# Mutating a minibinder against biotin carboxyl carrier protein

The target is the biotin carboxyl carrier protein of acetyl-CoA carboxylase from Bdellovibrionota.

Target sequence: MDFEKLKEFISIAKDAGASALEYESGKEKFAVEFPTASSHVAPVMAAPVAHAPVAAAAAPKAKAASGLIEVTSPFVGTFYASPSPDSPIYAKVGDRVSPGKVLCIVEAMKIMNEIESEVSGEIVELCVENETYVEFGQVLFRIKP

Starting binder sequence: GEERRALRLLRRLEAADISPEEADEFEAIAKRIIEERATPQQKRQFGMQLGWLAYAWRRYRSEKDPGKRRRLRRRLHRLASDFYDNFAAFLEAQ

In silico complex, binder last:
């Protein structure tokens, strides 16, 4: 495969708006993914709901050897401990929580997603600082059931 | 009308090229439009977005250290740009 032809092929696919490209020739196989541009999504009320509901429940992780339940982020985005800077934080160490209690917000794809507890227990650790980036599966809270 | 002015002020906020009085005017206009036209779900979303945007502006405005100001300016830019996209689309759907 000519390297310059490969570069041209990738460029054409990217310009046409493809989100991924796969090429296979003989025993060689290439896969390339392009980052999705998310800056022009519709407003919250008109945004597609294919993946990010307004109120997202955090999936509890299998407990570690400590017997604690870890609440993890269901999205890549920005963590907020409160709905606004002037509001009390949703949950702090020592708070008792129950299913449906909002613990924080993770802003993903320009949508503010409320993360709810799925378990009852006491928050023993807040693992992330306010206004910081979090990854999918990153531990946000540890809860003692 | 007020919609165009709000969007123009928001672009200036995004560029960090706005007076405190003009930033207050933007917030007042945006809140009024949202209160009059948005669904309860939209009001919740916009309320949170505006709250954090206003806070980003206050931090940027009060910060004196050039390095910190530059980081805060980038954060302000991102929040204002995202709000612009959401708010402009909301206005067009009306």
């Amino acid at each position: 495969m000519d390297f310059e032809k490969l570069k041209e092929f990738i460029s054409i696919a990217k310009d046409a708006g493809a989100s991924a490209l796969e090429y296979e020739s003989g025993k060689e196989k290439f896969a390339v993914e392009f980052p999705t541009a998310s800056s022009h999504v519709a407003p919250v009320m008109a945004a597609p709901v294919a993946h990010a509901p307004v109120a997202a429940a955090a999936a509890p992780k299998a407990k570690a050897a400590s017997g604690l339940i870890e609440v993890t982020s269901p999205f890549v985005g920005t963590f907020y401990a409160s709905p606004s800077p002037d509001s009390p934080i949703y949950a702090k160490v020592g708070d008792r929580v129950s299913p449906g209690k909002v613990l924080c917000i993770v802003e993903a794809m320009k949508i503010m997603n409320e993360i709810e507890s799925e378990v009852s227990g006491e928050i023993v650790e807040l693992c992330v600082e306010n206004e910081t980036y979090v990854e999918f599966g990153q531990v946000l809270f540890r809860i003692k059931p | 009308g007020e919609e165009r002015r709000a969007l123009r002020l928001l672009r200036r906020l995004e560029a960090a090229d706005i007076s405190p009085e003009e930033a207050d005017e933007f917030e007042a206009i945006a809140k009024r439009i949202i209160e009059e036209r948005a669904t309860p779900q939209q009001k919740r979303q916009f309320g949170m977005q505006l709250g954090w945007l206003a806070y980003a502006w206050r931090r940027y405005r009060s910060e004196k250290d050039p390095g910190k100001r530059r980081r805060l300016r980038r954060r302000l830019h991102r929040l204002a740009s995202d709000f612009y996209d959401n708010f402009a689309a909301f206005l067009e759907a009306q």

All structures and binding changes described here are computational predictions, not experimental observations.

1. Problem: The starting binder is the first baseline. How does a mutant with R58M in helix 3 and R75Q and D85N in helix 4 compare? Solution: It comes out far behind in the prediction. In the baseline, binder R75 and D85 form salt bridges with target E131 and K110 respectively, while binder R58 only grazes target P85 and D86. Neutral amides cannot keep that charge pairing, but the mutant has no reliable placement on the target, so the cause is uncertain.

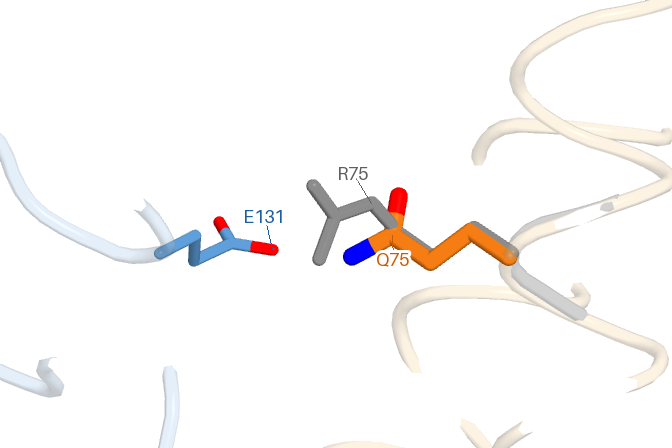
R75Q overlaid on the baseline pose near target E131, with the old side chain gray, the new one orange and the target blue. Dashes in these pictures mark polar contacts in a single prediction; some don't hold up in repeat predictions, and the text doesn't count them.

2. Problem: What follows from R44W and W52Y in helix 3, with N86M in helix 4? Solution: The prediction puts this mutant far behind, with no dependable binding position. Binder R44 has no lasting partner, but W52 lies against target Y80, S84, P85 and E131 and hydrogen-bonds to the P83 backbone. Binder N86 bonds to the backbone of target K110. Tyrosine may not reproduce tryptophan's fit, and methionine lacks asparagine's amide.

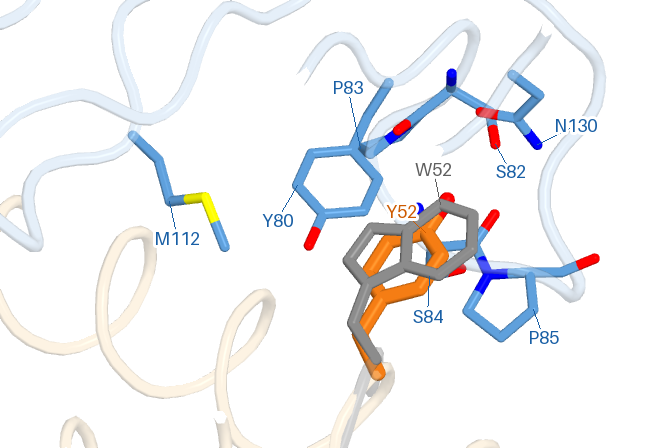
W52Y overlaid on the baseline pose, with target Y80, P83, S84 and P85.

3. Problem: How does the binder fare with R44Q plus the helix 4 mutations D82F and D85E? Solution: It falls far behind in the prediction, and its docking is unresolved. Binder D82 rests on target K110, close to the like charge of target E107. Phenylalanine removes that charge but adds bulk, while the longer glutamate at binder position 85 may disturb the salt bridge to target K110.

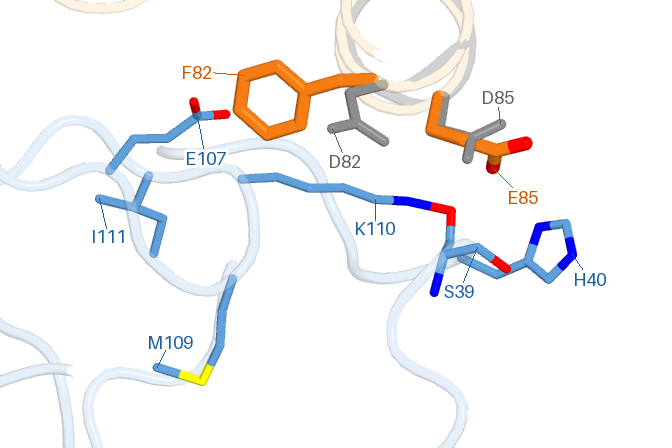
D82F and D85E overlaid on the baseline pose, with target E107, M109, K110 and I111.

4. Problem: What happens with L79F and D82F, both in helix 4? Solution: This pair also lands far behind, without a trustworthy predicted complex. Binder L79 only brushes target Y80 in the baseline. The recurrence of D82F suggests that a large ring fits poorly beside target E107 and K110, although neither mutant isolates it.

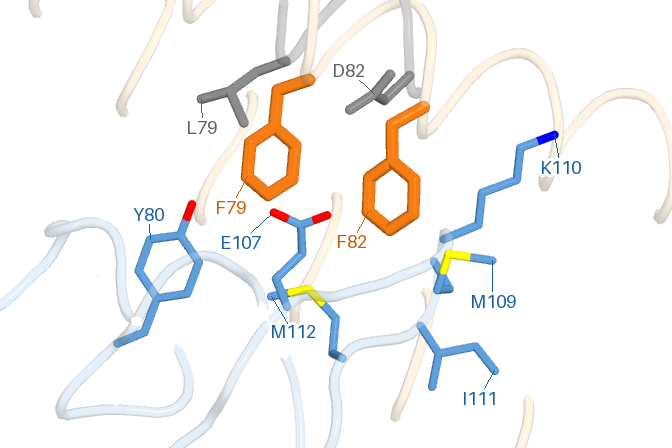
D82F and L79F, with target Y80, E107 and K110.

5. Problem: Where do M48F and Y55H in helix 3 leave the design? Solution: They leave it behind in the prediction. Binder F48 keeps methionine's contacts with target P83, I105 and M112 and adds E114. Binder H55 still touches target P85 but loses tyrosine's packing against E131. That loss might outweigh the gain here, but the effects cannot be separated.

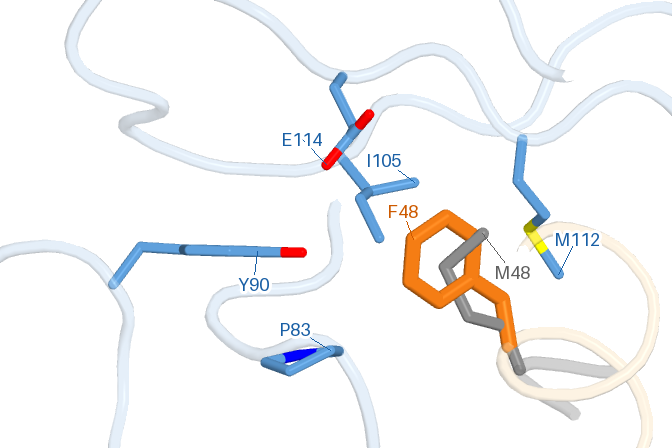
M48F, with target P83, I105, M112 and E114.

6. Problem: What if Y55H comes with R44K and D82A instead? Solution: The mutant comes out ahead in the prediction and becomes the baseline, carrying all three mutations forward. Binder K44 gains a salt bridge to target E114, and binder H55 now hydrogen-bonds to target E131. Binder A82 still touches target K110, probably easing repulsion from E107 without adding bulk. The binder's unchanged W52 also gains a hydrogen bond to the backbone of target S82. Any of these could contribute.

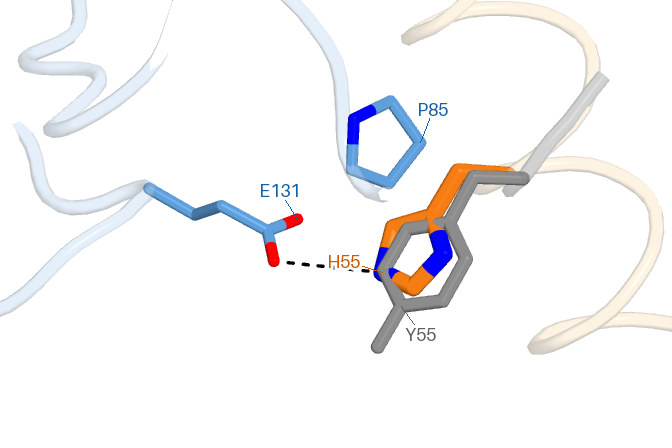
Y55H, with target P85 and E131.

7. Problem: How do K44E, Q45V and W52L in helix 3 compare with this baseline? Solution: They come out far behind, and the prediction settles on no clear arrangement. Binder E44 would face a like charge at target E114. Valine cannot make binder Q45's hydrogen bond to the backbone of target M112, and leucine lacks both the broad ring and the hydrogen-bond donor of binder W52.

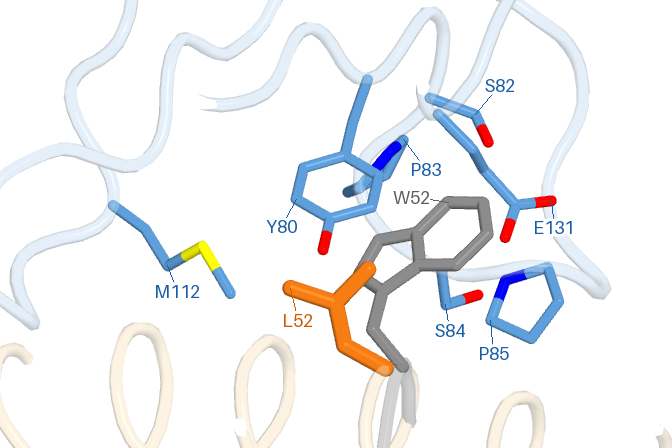
W52L overlaid on the baseline pose, with target Y80, S82, P83 and P85.

8. Problem: What is the effect of Q45W and M48S in helix 3, with R78V in helix 4? Solution: Predicted binding drops far behind, with no secure placement. Binder R78 hydrogen-bonds to target T78 and pairs with E107, which valine cannot do. Serine is probably too small to cover target P83, I105 and M112, while tryptophan replaces the amide that bonds to the M112 backbone.

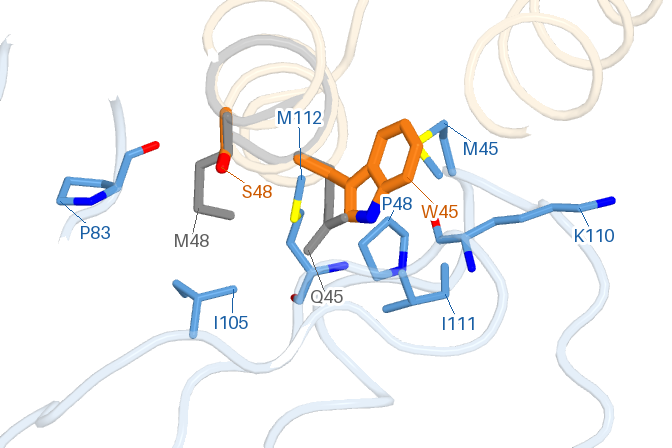
Q45W and M48S overlaid on the baseline pose, with target P83, I105 and M112.

9. Problem: Does combining Q45L with D85E change the prediction? Solution: Yes, the mutant trails far behind, and its contacts are uncertain. Leucine gives up the side-chain hydrogen bond to target M112. Glutamate preserves the charge facing target K110, so any harm from that mutation would presumably come from its extra length.

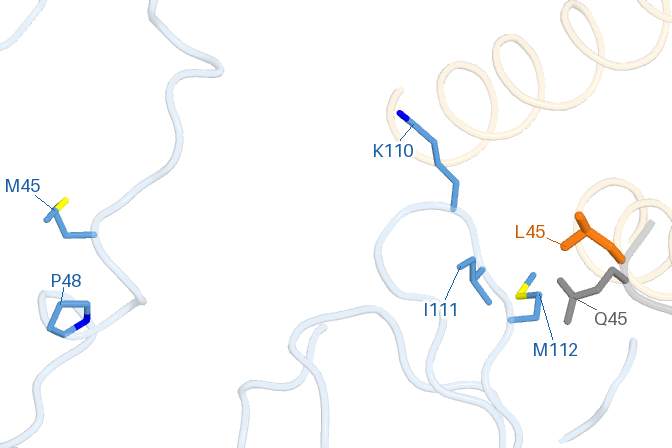
Q45L, with target M45, K110, I111 and M112.

10. Problem: What comes of K44L and F46D in helix 3, with A89I in helix 4? Solution: The result is far behind in the prediction, lacking a credible bound position. Leucine cannot form a salt bridge with target E114, and aspartate puts a charge where binder F46 meets the hydrophobic target M45. Binder A89 only skims target P43, so its contacts say little about isoleucine.

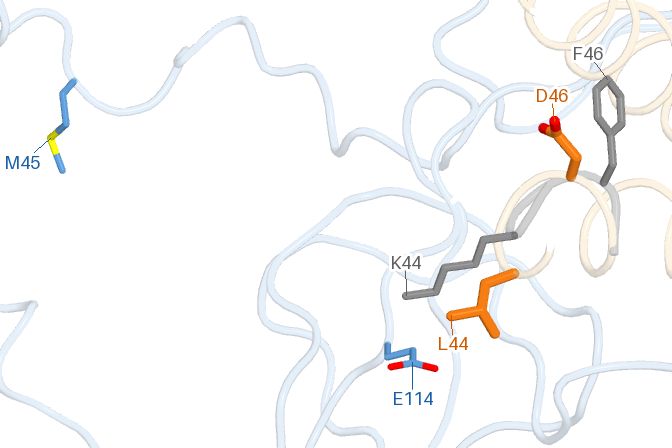
K44L and F46D, with target M45 and E114.

11. Problem: How does a mutant with H55D and R59L in helix 3, plus N86Q, perform? Solution: It finishes far behind, with no reliable modelled fit. Binder H55 and R59 engage target E131 through a hydrogen bond and a salt bridge, so an acid and a hydrocarbon seem poor substitutes. Glutamine keeps binder N86's amide but may misplace it relative to the target K110 backbone.

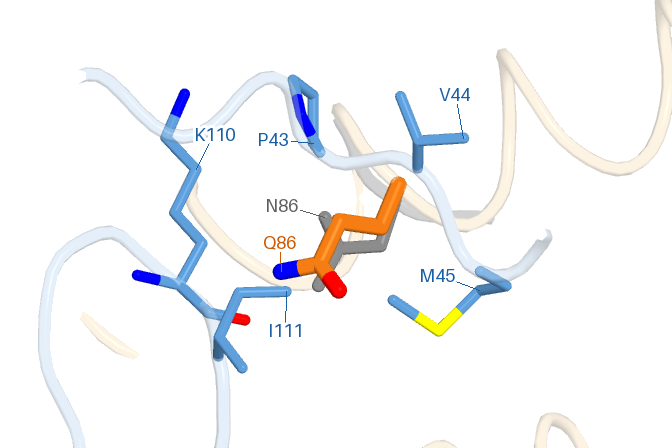
N86Q overlaid on the baseline pose, with target M45, K110 and I111.

12. Problem: What happens when W52Y is paired with N86D? Solution: The prediction places the pair far behind and leaves the interface undefined. Tyrosine may miss binder W52's hydrogen bonds to the backbone of target S82 and P83. Aspartate resembles asparagine in shape, but its charged side chain cannot donate a hydrogen bond to the target K110 backbone.

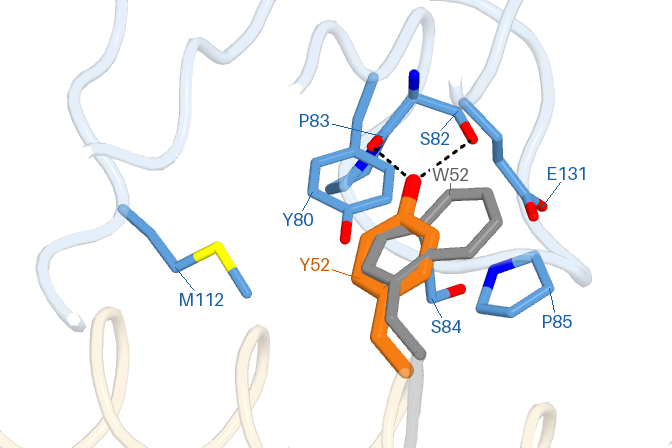
W52Y, with target Y80, S82, P83 and P85.

13. Problem: Where do R59F and R75F put the binder? Solution: It ends up far behind in the prediction, with no convincing docked structure. Each arginine forms a salt bridge with target E131 in the baseline. Replacing both with nonpolar rings plausibly leaves that acid without a countercharge, though this does not show that each arginine is needed.

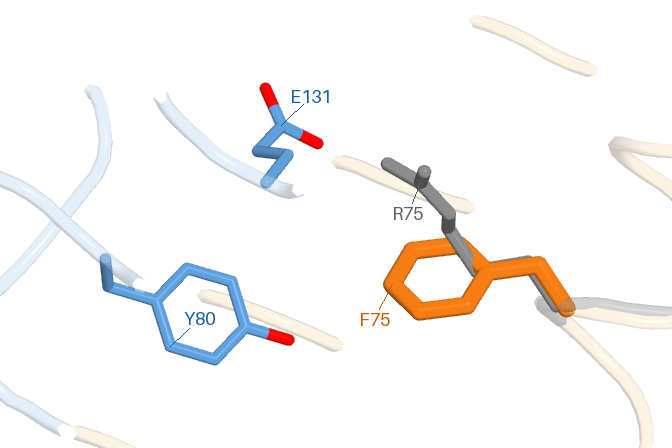
R75F overlaid on the baseline pose, with target Y80 and E131.

14. Problem: What do Q42M and W52N in helix 3 do? Solution: They send the design far behind, and its predicted position is unreliable. Binder Q42 hardly reaches target M45 and A46, whereas binder W52 spreads across target Y80, the S82 to P85 loop and E131. Losing the large ring is therefore the likelier cause.

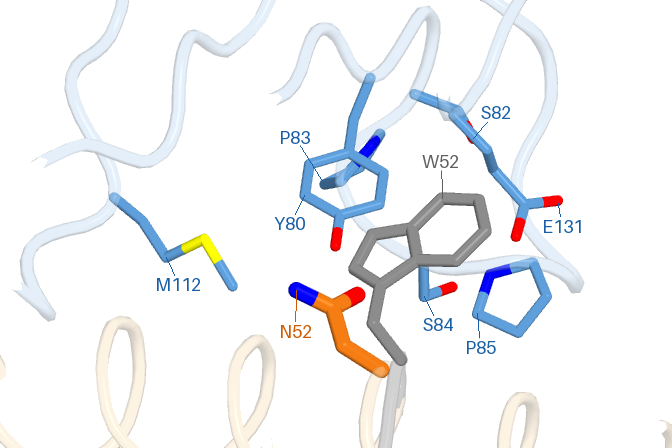
W52N overlaid on the baseline pose, with target Y80, P83, P85 and E131.

15. Problem: How does the combination of Q42F, F46E and N86D fare? Solution: It comes out far behind in the prediction. Binder positions 42, 46 and 86 all lose touch with target M45, and binder D86 merely grazes target K110 instead of bonding to its backbone. Binder W52 loses its hydrogen bond to target S82. A new one from binder R75 to target Y80 apparently cannot compensate.

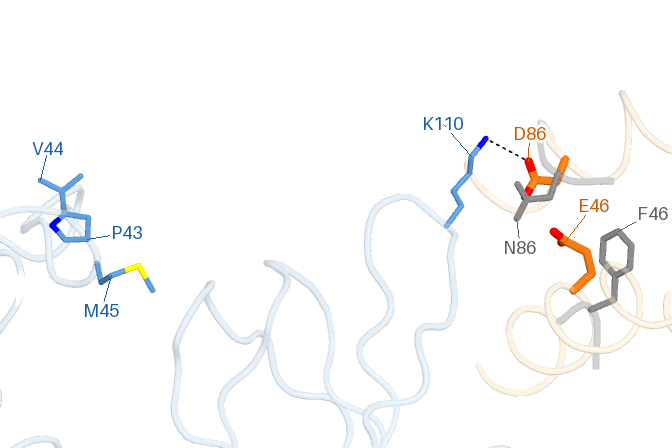
N86D and F46E, with target P43, V44, M45 and K110.

16. Problem: What results from M48F and G51S in helix 3, with A82N in helix 4? Solution: This mutant moves ahead in the prediction, and all three mutations enter the baseline. Binder F48 retains target P83, I105 and M112 and again reaches E114. Binder S51 sits against target S84, where glycine only brushed P85. Binder N82 keeps contact with target K110 and hydrogen-bonds to E107, suggesting that a compact neutral amide suits this acid. Since M48F also appears in mutant 5, the credit belongs to the combination.

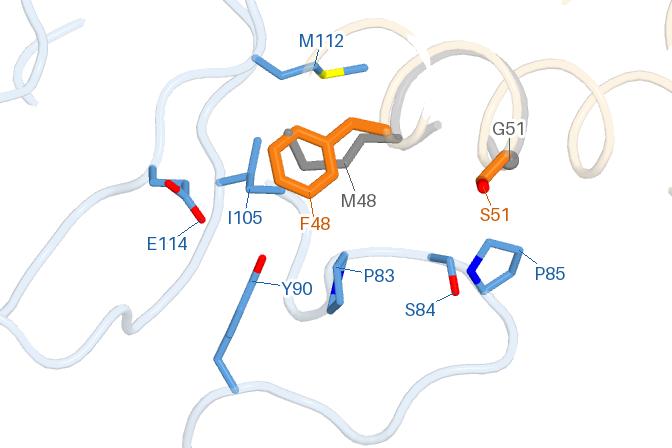
M48F and G51S, with target P83, S84, I105, M112 and E114.

17. Problem: What is the outcome of L10V in helix 1 with R75T in helix 4? Solution: The pair comes out ahead in the prediction and is kept. Binder position 10 has no lasting target contact before or after. Binder T75 gives up arginine's salt bridge and backbone hydrogen bond to target E131, and the binder shifts on the target. The contacts do not explain the gain, though binder R59 still pairs with target E131, which may make the loss tolerable.

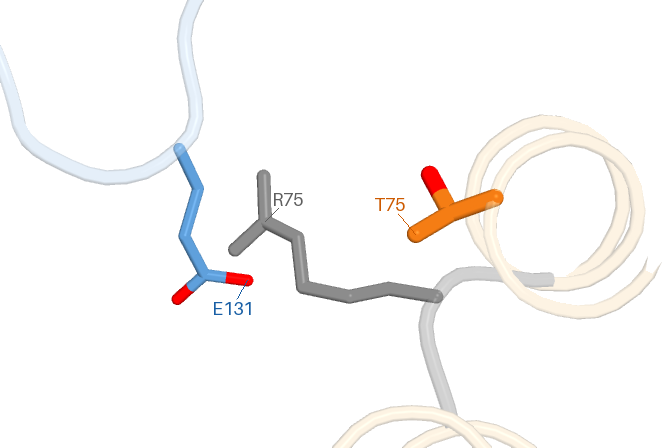
R75T, with target E131.

Mutant 17 is the best design overall, far ahead of the start in the prediction and with a confidently modelled interface. Relative to the start, it carries L10V, R44K, M48F, G51S, Y55H, R75T and D82N.

Final binder sequence: GEERRALRLVRRLEAADISPEEADEFEAIAKRIIEERATPQQKKQFGFQLSWLAHAWRRYRSEKDPGKRRRLRRTLHRLASNFYDNFAAFLEAQ

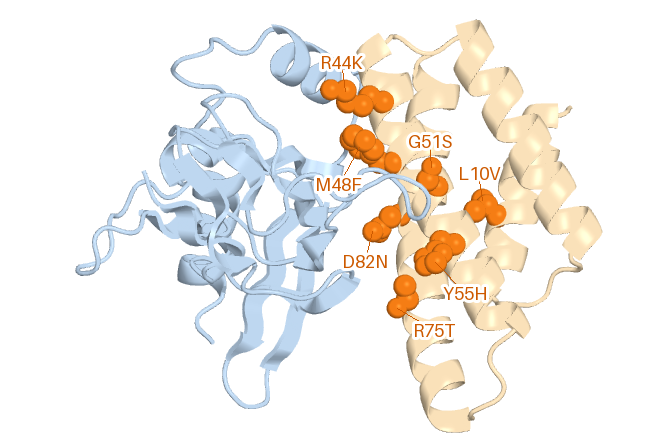
The final complex, with the target pale blue, the binder pale orange and side chains that differ from the start as orange spheres.

On binder helix 3, the predictions favor tryptophan at 52 against target Y80 and the S82 to P85 loop, flanked by a small serine at 51 and histidine at 55. They also favor a large hydrophobic residue at 48 over target P83, I105 and M112, glutamines at 45 and 49 against target M112, and positive charges at 44 and 59 facing target E114 and E131.

On binder helix 4, they favor arginine at 78 and a compact neutral residue at 82 beside target E107, with aspartate at 85 and asparagine at 86 engaging target K110. Arginine at binder position 75 appears dispensable in the final setting. The predictions disfavor combinations that replace binder W52, Q45, R59, D85 or N86, put acids at 44, 46 or 55, or place a bulky ring at 82. Because every mutant changes several residues, these preferences remain inferences.